# Antibody Fv mutations against ribosomal protein uL23

The target, large ribosomal subunit protein uL23 from Bacteria candidate phyla (residues unprefixed): MDYSHVLLSPVVTEKTTSQQAAHKYTFFVHLNANKIEVRKAVEKMYGVAVKAVNFILVLKKVRVVGRGRSITKRPARRKAVVTIDAKQLIDFNKFSKK

The starting Fv (heavy chain H: and light chain L:, each numbered sequentially): VH: QVQLVQSGAEVKKPGASVKVSCKASGYDFDFIYMHWVRQAPGQGLEWMGRINPGYGETKYAPRLQDRVTMTRDTSTSTVYMELSSLRSEDTAVYYCASGWYYLLYWGQGTTVTVSS VL: DVVMTQSPLSLPVTLGQPASISCKSSQSLVDDDGYTLLNWFQQRPGQSPRRLIYQISRRDPGVPDRFSGSGSGTDFTLKISRVEAEDVGVYYCLQVFGDYQLFGQGTRLEIK

Predicted complex (target, then binder):
């Protein structure tokens, strides 16, 4: 997998923001991404040491659309909680695929 | 905390081999490359190669590929660098450094002296 | 083969004056993702190297803002706006290229 497509977006909520004090940062990642690919992508993008990656599965929900049909949202998505070195920071404003 | 602790200084004769160890702690050893970089007295840094500790895959600098071997022991989180057919020019401080794209953490260095 | 060339190799500087170190690559090293993984390291006497700057211009935490990096393509520069006594040491540029780590020769910074 092209590593520029492993990280989809940062996850910024009150809970994930509070986890930054524990040096934990959360991203939506490609469903097929593995821990190695996530580590590589975060290191490359932010120049930081990744100490651990833990995945959280976010299940898709099927919704009924008009005319009795349902859509399957393609992204069942994963969150990756990335733990970095205590002396380092990730600035989500610098999230860039370029 | 991430630490890379290297084995002690070595004195060798020309033609011998040396094996330097680097023990990692504070991160998932199997999932980050380990690099070796050496520095001869009064000289600059020279990248020697790296190992993927997860399954032992290596890449070596072309100048050294015939003489260098890198291995690992995942049960002790330790990487080894062996340099054979030593010459006086191999006298240097040998560093291990971890990271995929960057050299993020460095060991303390191991002095290897090659003298007749 | 890609070669990283630093100049000058020796840089005596008066305290409080600026310093500038050049690093040139023999070819452009922009990777498939559009990154130039050009780093600057400082090695103080008797110590292991320490990264100051990654991706040309991004300072590591704890690195004073008197250090700045710039450049593009094949030409890169490390600047110290006002040299302090603690800045004595050797400075290396490092370019990541594929699986390889490509060091410059180093620039020894000394106080006059």
């Amino acid at each position: 997998m092209d590593y520029s497509h492993v990280l989809l977006s940062p996850v910024v909520t009150e809970k994930t923001t509070s986890q930054q004090a524990a040096h934990k940062y959360t991203f939506f990642v490609h469903l097929n991404a593995n821990k190695i690919e996530v580590r590589k992508a975060v290191e490359k993008m932010y120049g930081v040491a990744v100490k651990a990656v833990n995945f959280i599965l976010v299940l898709k929900k099927v919704r009924v659309v008009g005319r009795g049909r349902s859509i399957t949202k393609r992204p069942a998505r994963r969150k990756a909680v990335v733990t970095i070195d205590a002396k380092q920071l990730i600035d989500f404003n610098k999230f860039s695929k370029k | 905390q991430v630490q890379l602790v290297q084995s002690g200084a070595e004195v060798k004769k020309p033609g011998a081999s040396v094996k330097v160890s680097c023990k990692a702690s504070g991160y998932d050893f199997d999932f980050i490359y380990m690099h070796w970089v050496r520095q001869a007295p009064g000289q600059g840094l020279e990248w020697m190669g790296r190992i993927n500790p997860g399954y032992g895959e290596t890449k070596y600098a072309p100048r050294l590929q015939d003489r260098v071997t890198m291995t690992r022991d995942t049960s002790t989180s330790t990487v080894y660098m062996e340099l054979s057919s030593l010459r006086s020019e191999d006298t240097a401080v040998y560093y291990c450094a971890s990271g995929w794209y960057y050299l993020l953490y460095w060991g303390q260095g191991t002095t290897v002296t090659v003298s007749s | 083969d890609v070669v990283m060339t630093q100049s000058p190799l020796s840089l005596p500087v008066t305290l409080g004056q600026p310093a500038s170190i050049s690093c040139k690559s023999s070819q452009s090293l922009v990777d498939d993702d559009g990154y130039t993984l050009l780093n600057w390291f400082q090695q103080r006497p008797g110590q292991s190297p320490r990264r100051l700057i990654y991706q040309i211009s991004r300072r590591d935490p704890g690195v004073p803002d008197r250090f700045s990096g710039s450049g593009s393509g094949t030409d890169f520069t490390l600047k110290i706006s006002r040299v302090e006594a603690e800045d004595v040491g050797v400075y290396y540029c490092l370019q990541v290229f594929g699986d390889y780590q490509l060091f410059g020769q180093g620039t020894r910074l000394e106080i006059k």

All structures and binding effects here come from computation, not experiment.

## Round 1: H:G26D/H:W100Y/L:D33H

H:G26D/H:W100Y/L:D33H scores far below the starting design, which remains the template. In the template, H:W100 in CDR-H3 lies against I36, K40 and E43, L:D33 in CDR-L1 forms a salt bridge with K44, and H:G26 only grazes K51. The variant has no reliable docked model, but a smaller ring and a lost negative charge are plausible costs.

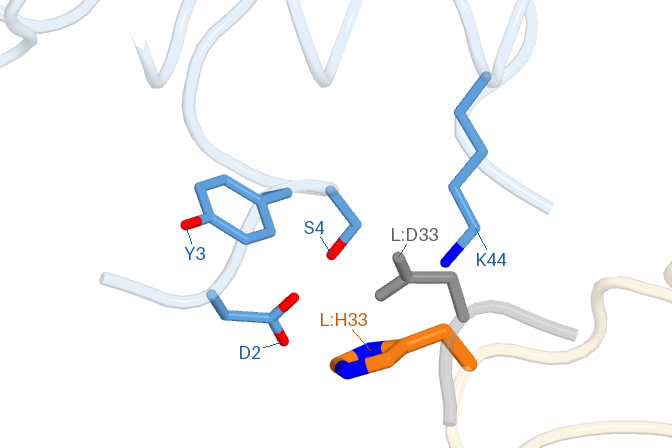
L:D33H overlaid on the template pose near D2, Y3, S4 and K44, with the old side chain gray, the new one orange and target residues blue. Only one of the repeated predictions is pictured each time, with dashes for its possible hydrogen bonds; the description keeps to bonds found in a majority of the models.

## Round 2: H:D28G/H:Y102D/L:Y54H

This set also scores far below the template, and its placement is uncertain. Glycine cannot keep the salt bridge from H:D28 to R39. H:Y102 covers E43, K44 and G47, so aspartate there would trade a ring for a negative charge beside E43. Framework L:Y54 hydrogen-bonds to the Y46 backbone, which the shorter histidine may not reach.

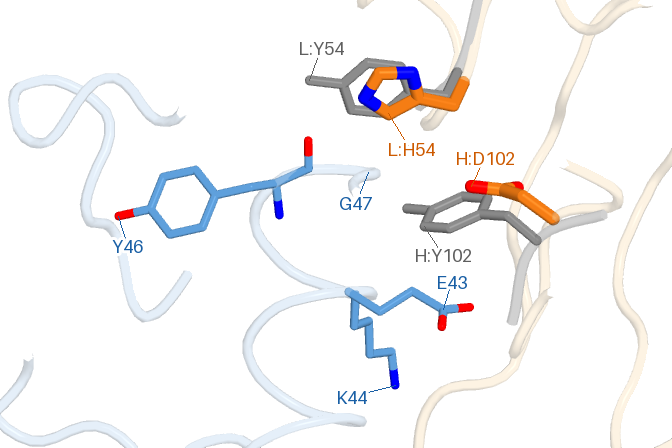
H:Y102D and L:Y54H overlaid on the template pose, with E43, K44, Y46 and G47.

## Round 3: H:I32P/L:L37F/L:R58E

These mutations score above the template, and all three carry forward. In CDR-L2, L:R58 sat near the similarly charged K94, whereas L:E58 forms a salt bridge with it. Turning repulsion into attraction is the most obvious explanation, though the mutation is never tested alone.

L:F37 rests against K44 as the leucine did, and H:P32 brushes R39 and E43 instead of V50. Elsewhere, H:V2 gains a backbone hydrogen bond to D85, and H:W100 and H:Y101 extend onto R39 and E43 respectively. The H:D28 salt bridge and the H:F31 contact with I36 are lost.

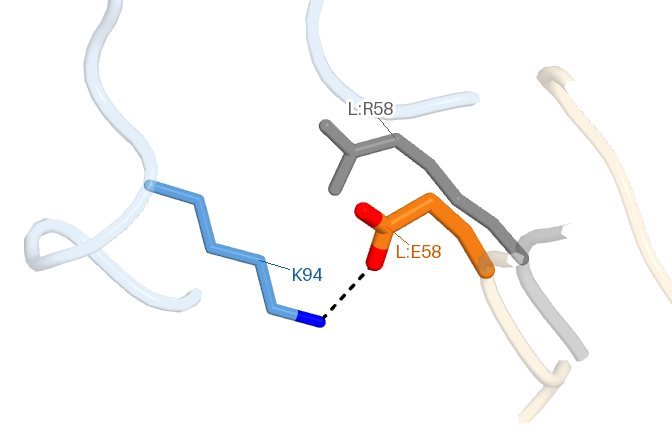
L:R58E beside K94.

## Round 4: H:Y105E/L:Y35F/L:Q101N

The variant scores above the template and replaces it. L:F35 in CDR-L1 keeps the tyrosine's contacts with K44 and M45 and adds Y3, so a purely nonpolar ring may suit this patch. L:101 has no lasting target contact before or after.

H:Y105E gives up contact with A49 and a hydrogen bond to D85, and puts a negative charge near that aspartate. The contacts offer no reason for it to help, and it may just be a passenger.

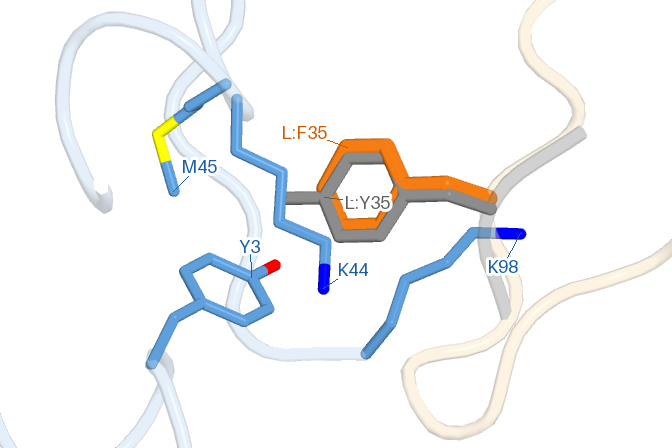
L:Y35F with Y3, K44, M45 and K98.

## Round 5: H:D30A/H:P32L/H:Y101F

The result scores far below the template, with no dependable binding geometry. H:Y101 lies along K40, E43 and K44, and phenylalanine removes its hydroxyl from these charged surroundings. H:D30 bonds to R39 through its backbone, which alanine could also do, but the charge disappears. Replacing H:P32 might also loosen CDR-H1.

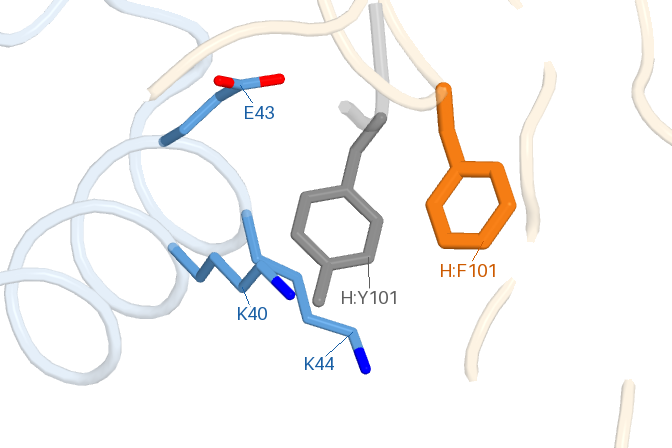
H:Y101F overlaid on the template pose, with K40, E43 and K44.

## Round 6: H:F31S/H:Y102F/L:Y54N

Here too the score falls far below the template's, and the docking is unresolved. H:Y102F removes the hydroxyl that bonds to the K44 backbone. L:Y54N takes away a ring that covers Y46 and G47 and by now also hydrogen-bonds to K94. H:F31 only skims R39, so the tyrosines are likelier suspects.

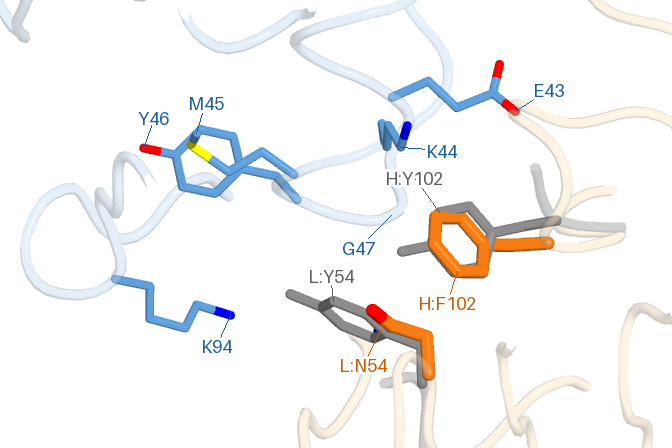
H:Y102F and L:Y54N overlaid on the template pose, with E43 through G47 and K94.

## Round 7: H:Y101N/L:F35W/L:P61L

This combination scores far below the template and yields no trustworthy complex. Asparagine offers much less surface than H:Y101, while tryptophan may be too bulky for the place L:F35 occupies against Y3, K44 and M45. The third mutation removes a rigid CDR-L2 proline that touches Q88 and L89.

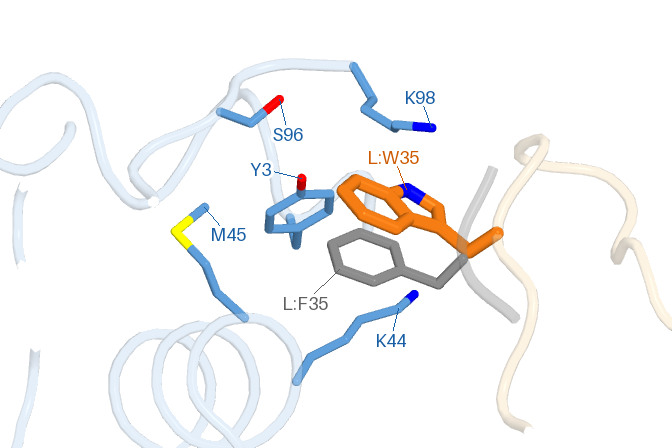
L:F35W overlaid on the template pose, with Y3, K44, M45, S96 and K98.

## Round 8: H:D28V/H:F31Y/H:L104F

The trio scores far below the template. H:Y31 actually gains contacts, lying against R39 and K40 and hydrogen-bonding to E43 and the K40 backbone. But H:D28 touched A52 and paired backbone to backbone with K51, and H:V28 sits against R39 instead. H:F104 keeps E43, V48 and A49 but loses G47.

H:V2, H:Y27 and H:W100 also let go of K51, V50 and R39 respectively. My inference is that the new bonds do not repay the lost grip around the K51 strand.

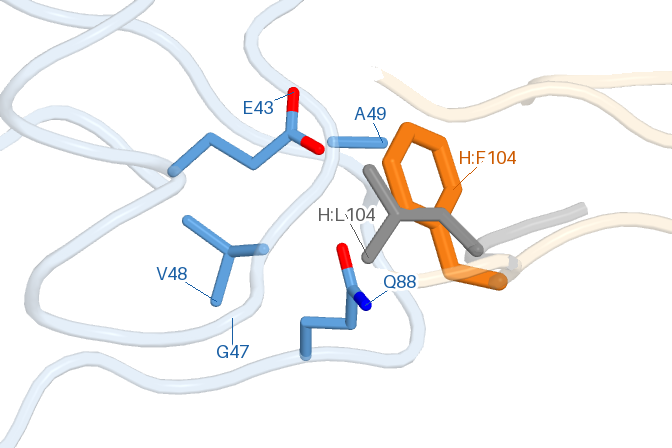
H:L104F with E43, G47, V48, A49 and Q88.

## Round 9: L:Y54W/L:F97Y/L:Y100L

This light-chain set scores above the template and becomes the new one. L:W54 keeps Y46 and G47 and spreads onto M45, although the tyrosine's hydrogen bonds to Y46 and K94 go, as does the bond from L:Q55 to the M45 backbone.

Broad aromatic coverage may matter more here than those bonds, consistent with the losing sets that contained histidine or asparagine. The two CDR-L3 positions make no persistent target contact, but could contribute indirectly.

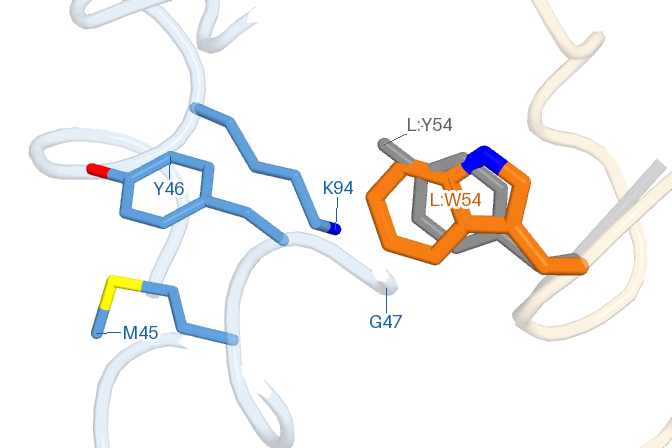
L:Y54W with M45, Y46, G47 and K94.

## Round 10: H:F29L/H:Y101T/H:Y102F

These changes score far below the template, and the modelled arrangement is unreliable. Both CDR-H3 tyrosines on the K40 to K44 stretch change at once, with H:101 losing its ring and H:102 its hydrogen-bonding hydroxyl. H:F29L also shrinks a side chain that leans on R39.

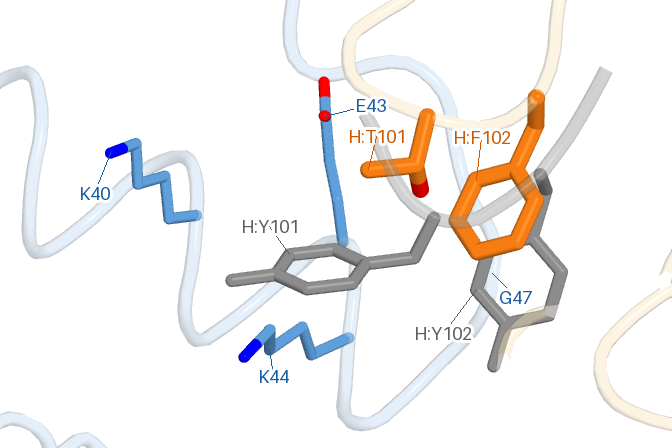
H:Y102F and H:Y101T with K40, E43, K44 and G47.

## Round 11: H:Y102Q/L:Q55K/L:E58L

The variant scores far below the template. The Fv shifts on the target, and H:Q102 bonds to the E43 backbone without the tyrosine's coverage of E43, K44 and G47. L:L58 loses the K94 salt bridge, and L:P61 leaves Q88. L:K55 bonds to the M45 backbone as well as that of K44, apparently too little to compensate.

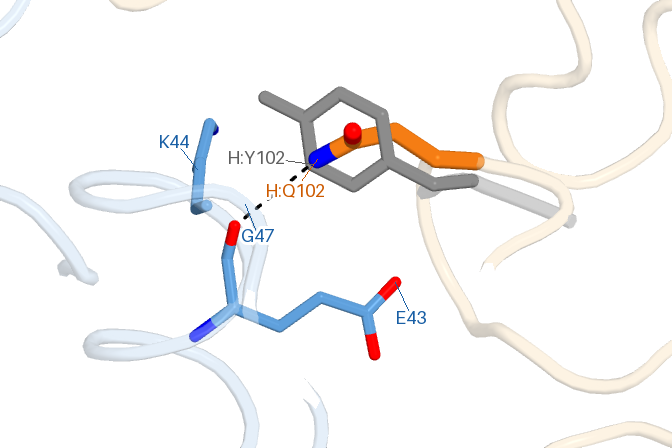
H:Y102Q with E43, K44 and G47.

## Round 12: H:D28Y/H:Y102L/L:F35G

Scoring far below the template, this set finds no convincing placement. Leucine at H:102 cannot make the side-chain bond to the K44 backbone, and glycine at L:35 removes the ring against Y3, K44 and M45. A tyrosine at H:28 might also disturb the backbone pairing with K51.

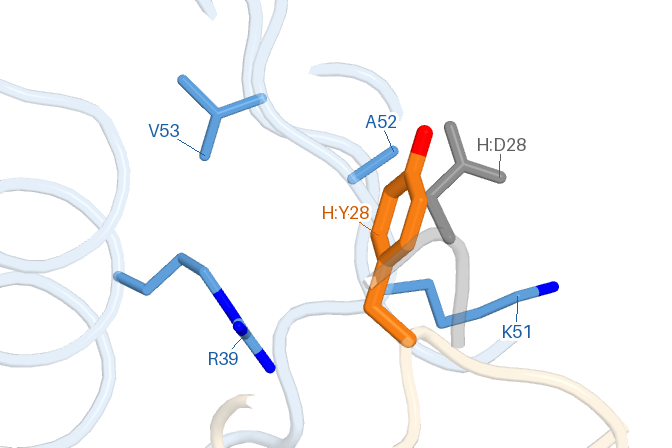
H:D28Y overlaid on the template pose, with R39, K51, A52 and V53.

## Round 13: H:D30N/H:Y102R/L:F35K

The score again lands far below the template's, without a credible complex. Two aromatics touching K44 become positively charged, and H:D30 loses its negative charge near R39. Even with E43 available to the arginine, this probably suits a lysine-rich surface poorly.

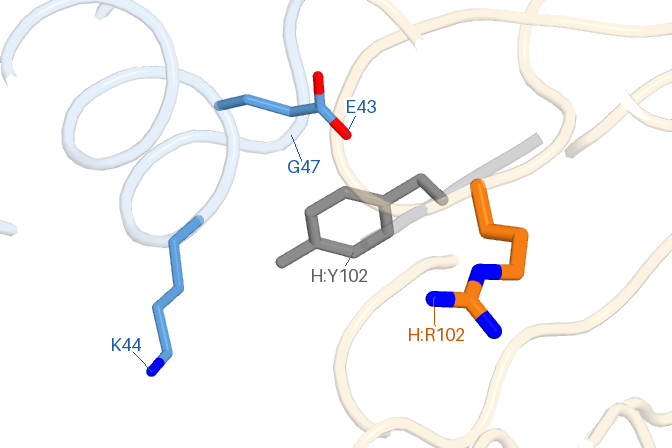
H:Y102R overlaid on the template pose, with E43, K44 and G47.

## Round 14: H:Y27G/L:F37E/L:Q55Y

This variant scores far below the template, and where it sits is unclear. Glycine removes the H:Y27 ring from V50, and tyrosine replaces the L:Q55 amide that bonds to the K44 backbone. L:E37 could in principle pair with K44, but L:D31 and L:D33 already do, so it may only crowd the negative charges.

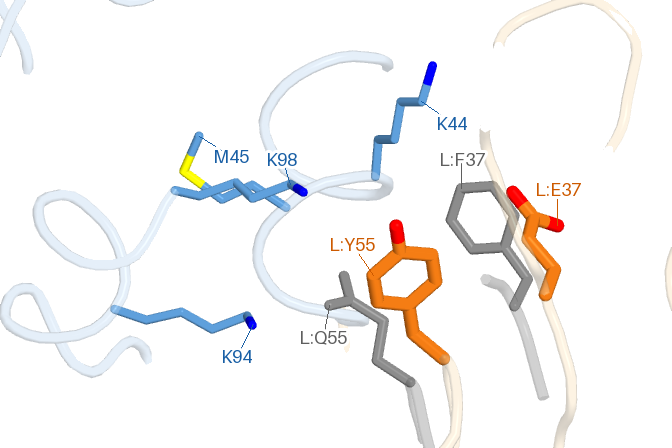
L:Q55Y and L:F37E overlaid on the template pose, with K44, M45, K94 and K98.

## Round 15: H:G99H/H:Y101Q/L:F35D

Together these score far below the template, leaving the docking in doubt. H:G99 just reaches E43 and may have no room for a histidine. The other mutations swap rings that contact K44 for polar groups, one of them a charge beside nonpolar M45.

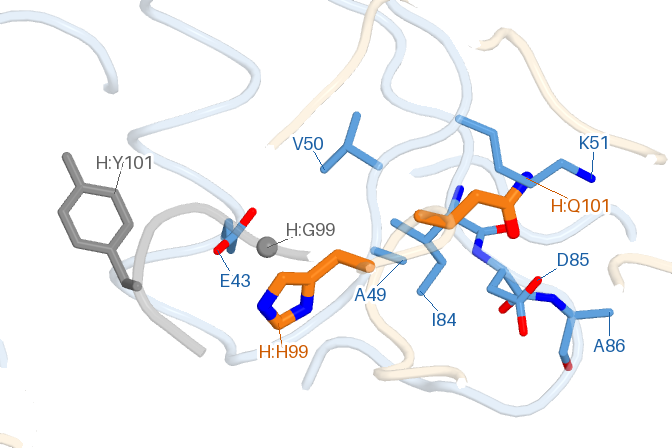
H:Y101Q and H:G99H overlaid on the template pose, with E43, A49 through K51 and I84 through A86.

## Round 16: H:F31H/H:G99S/L:D33E

The mutant scores far below the template and has no well-defined position on the target. The contacts explain little, since H:F31 and H:G99 only graze R39 and E43. Glutamate keeps the charge L:D33 uses for K44, though its extra length could bring it nearer D2, and serine might strain CDR-H3.

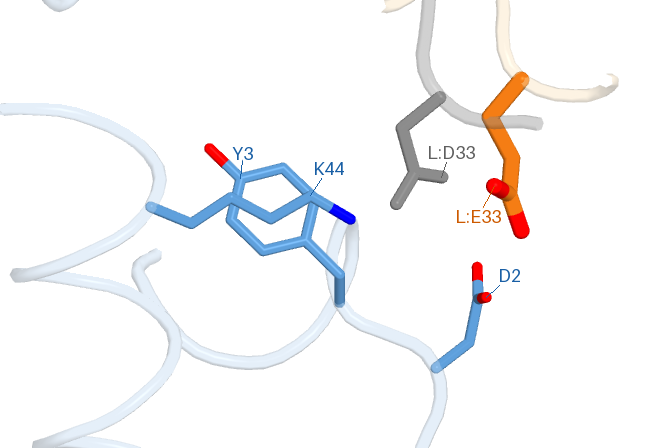
L:D33E overlaid on the template pose, with D2, Y3 and K44.

## Round 17: H:Y102K/L:E58Y/L:P61M

This one scores far below the template, with no secure docking. Lysine replaces the H:Y102 ring with a positive charge next to K44. In CDR-L2, tyrosine cannot keep the salt bridge to K94, and a flexible methionine replaces the proline against Q88 and L89.

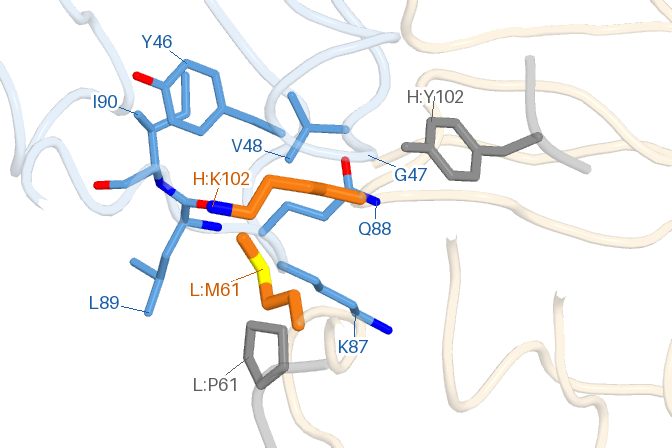
H:Y102K and L:P61M overlaid on the template pose, with Y46 through V48 and K87 through I90.

## Round 18: H:D28P/H:Y101L/L:P61A

The set scores far below the template, and its binding mode is uncertain. Proline lacks a backbone NH and restricts the loop, which could disrupt the pairing of H:28 with K51. Leucine removes the H:Y101 ring from K40, E43 and K44, and alanine offers Q88 and L89 less surface.

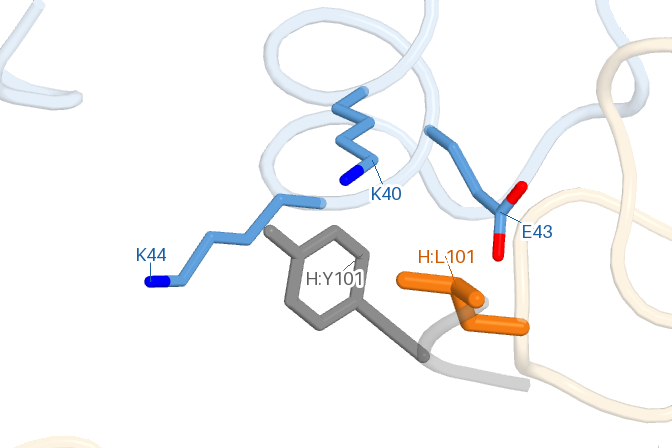
H:Y101L overlaid on the template pose, with K40, E43 and K44.

## The final design and what uL23 wants

The best design is the round 9 template, which combines the mutations of rounds 3, 4 and 9. It scores far above the start, and its interface is predicted with confidence.

Its sequence: VH: QVQLVQSGAEVKKPGASVKVSCKASGYDFDFPYMHWVRQAPGQGLEWMGRINPGYGETKYAPRLQDRVTMTRDTSTSTVYMELSSLRSEDTAVYYCASGWYYLLEWGQGTTVTVSS VL: DVVMTQSPLSLPVTLGQPASISCKSSQSLVDDDGFTFLNWFQQRPGQSPRRLIWQISERDPGVPDRFSGSGSGTDFTLKISRVEAEDVGVYYCLQVYGDLNLFGQGTRLEIK

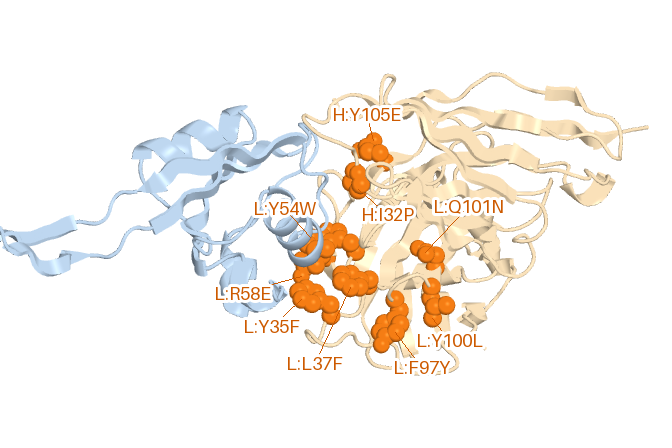
The final complex, with the target pale blue, the binder pale orange and side chains that differ from the start as orange spheres.

The predictions favor aromatic coverage of the target helix running from R39 to Y46. H:W100, H:Y101 and H:Y102 carry the center, bonding to E43 through their backbones, with H:L104 alongside on G47 to A49. Phenylalanines at L:35 and L:37 meet K44, and tryptophan at L:54 covers M45 to G47.

Around that core, the models favor acids facing lysines: L:D31 and L:D33 for K44, and L:E58 for K94. H:D28 holds the K51 backbone, L:Q55 holds that of K44, and L:P61 rests against Q88 and L89.

Above all, the predictions argue against replacing H:Y101 or H:Y102, since every set that does so scores far below its template, even with phenylalanine. They also discourage positive charge facing K44 or K94, glycine, tryptophan or a charge at L:35, smaller polar residues at L:54, and any side chain at H:99. Every round changes three residues, so these position-by-position preferences remain inferences.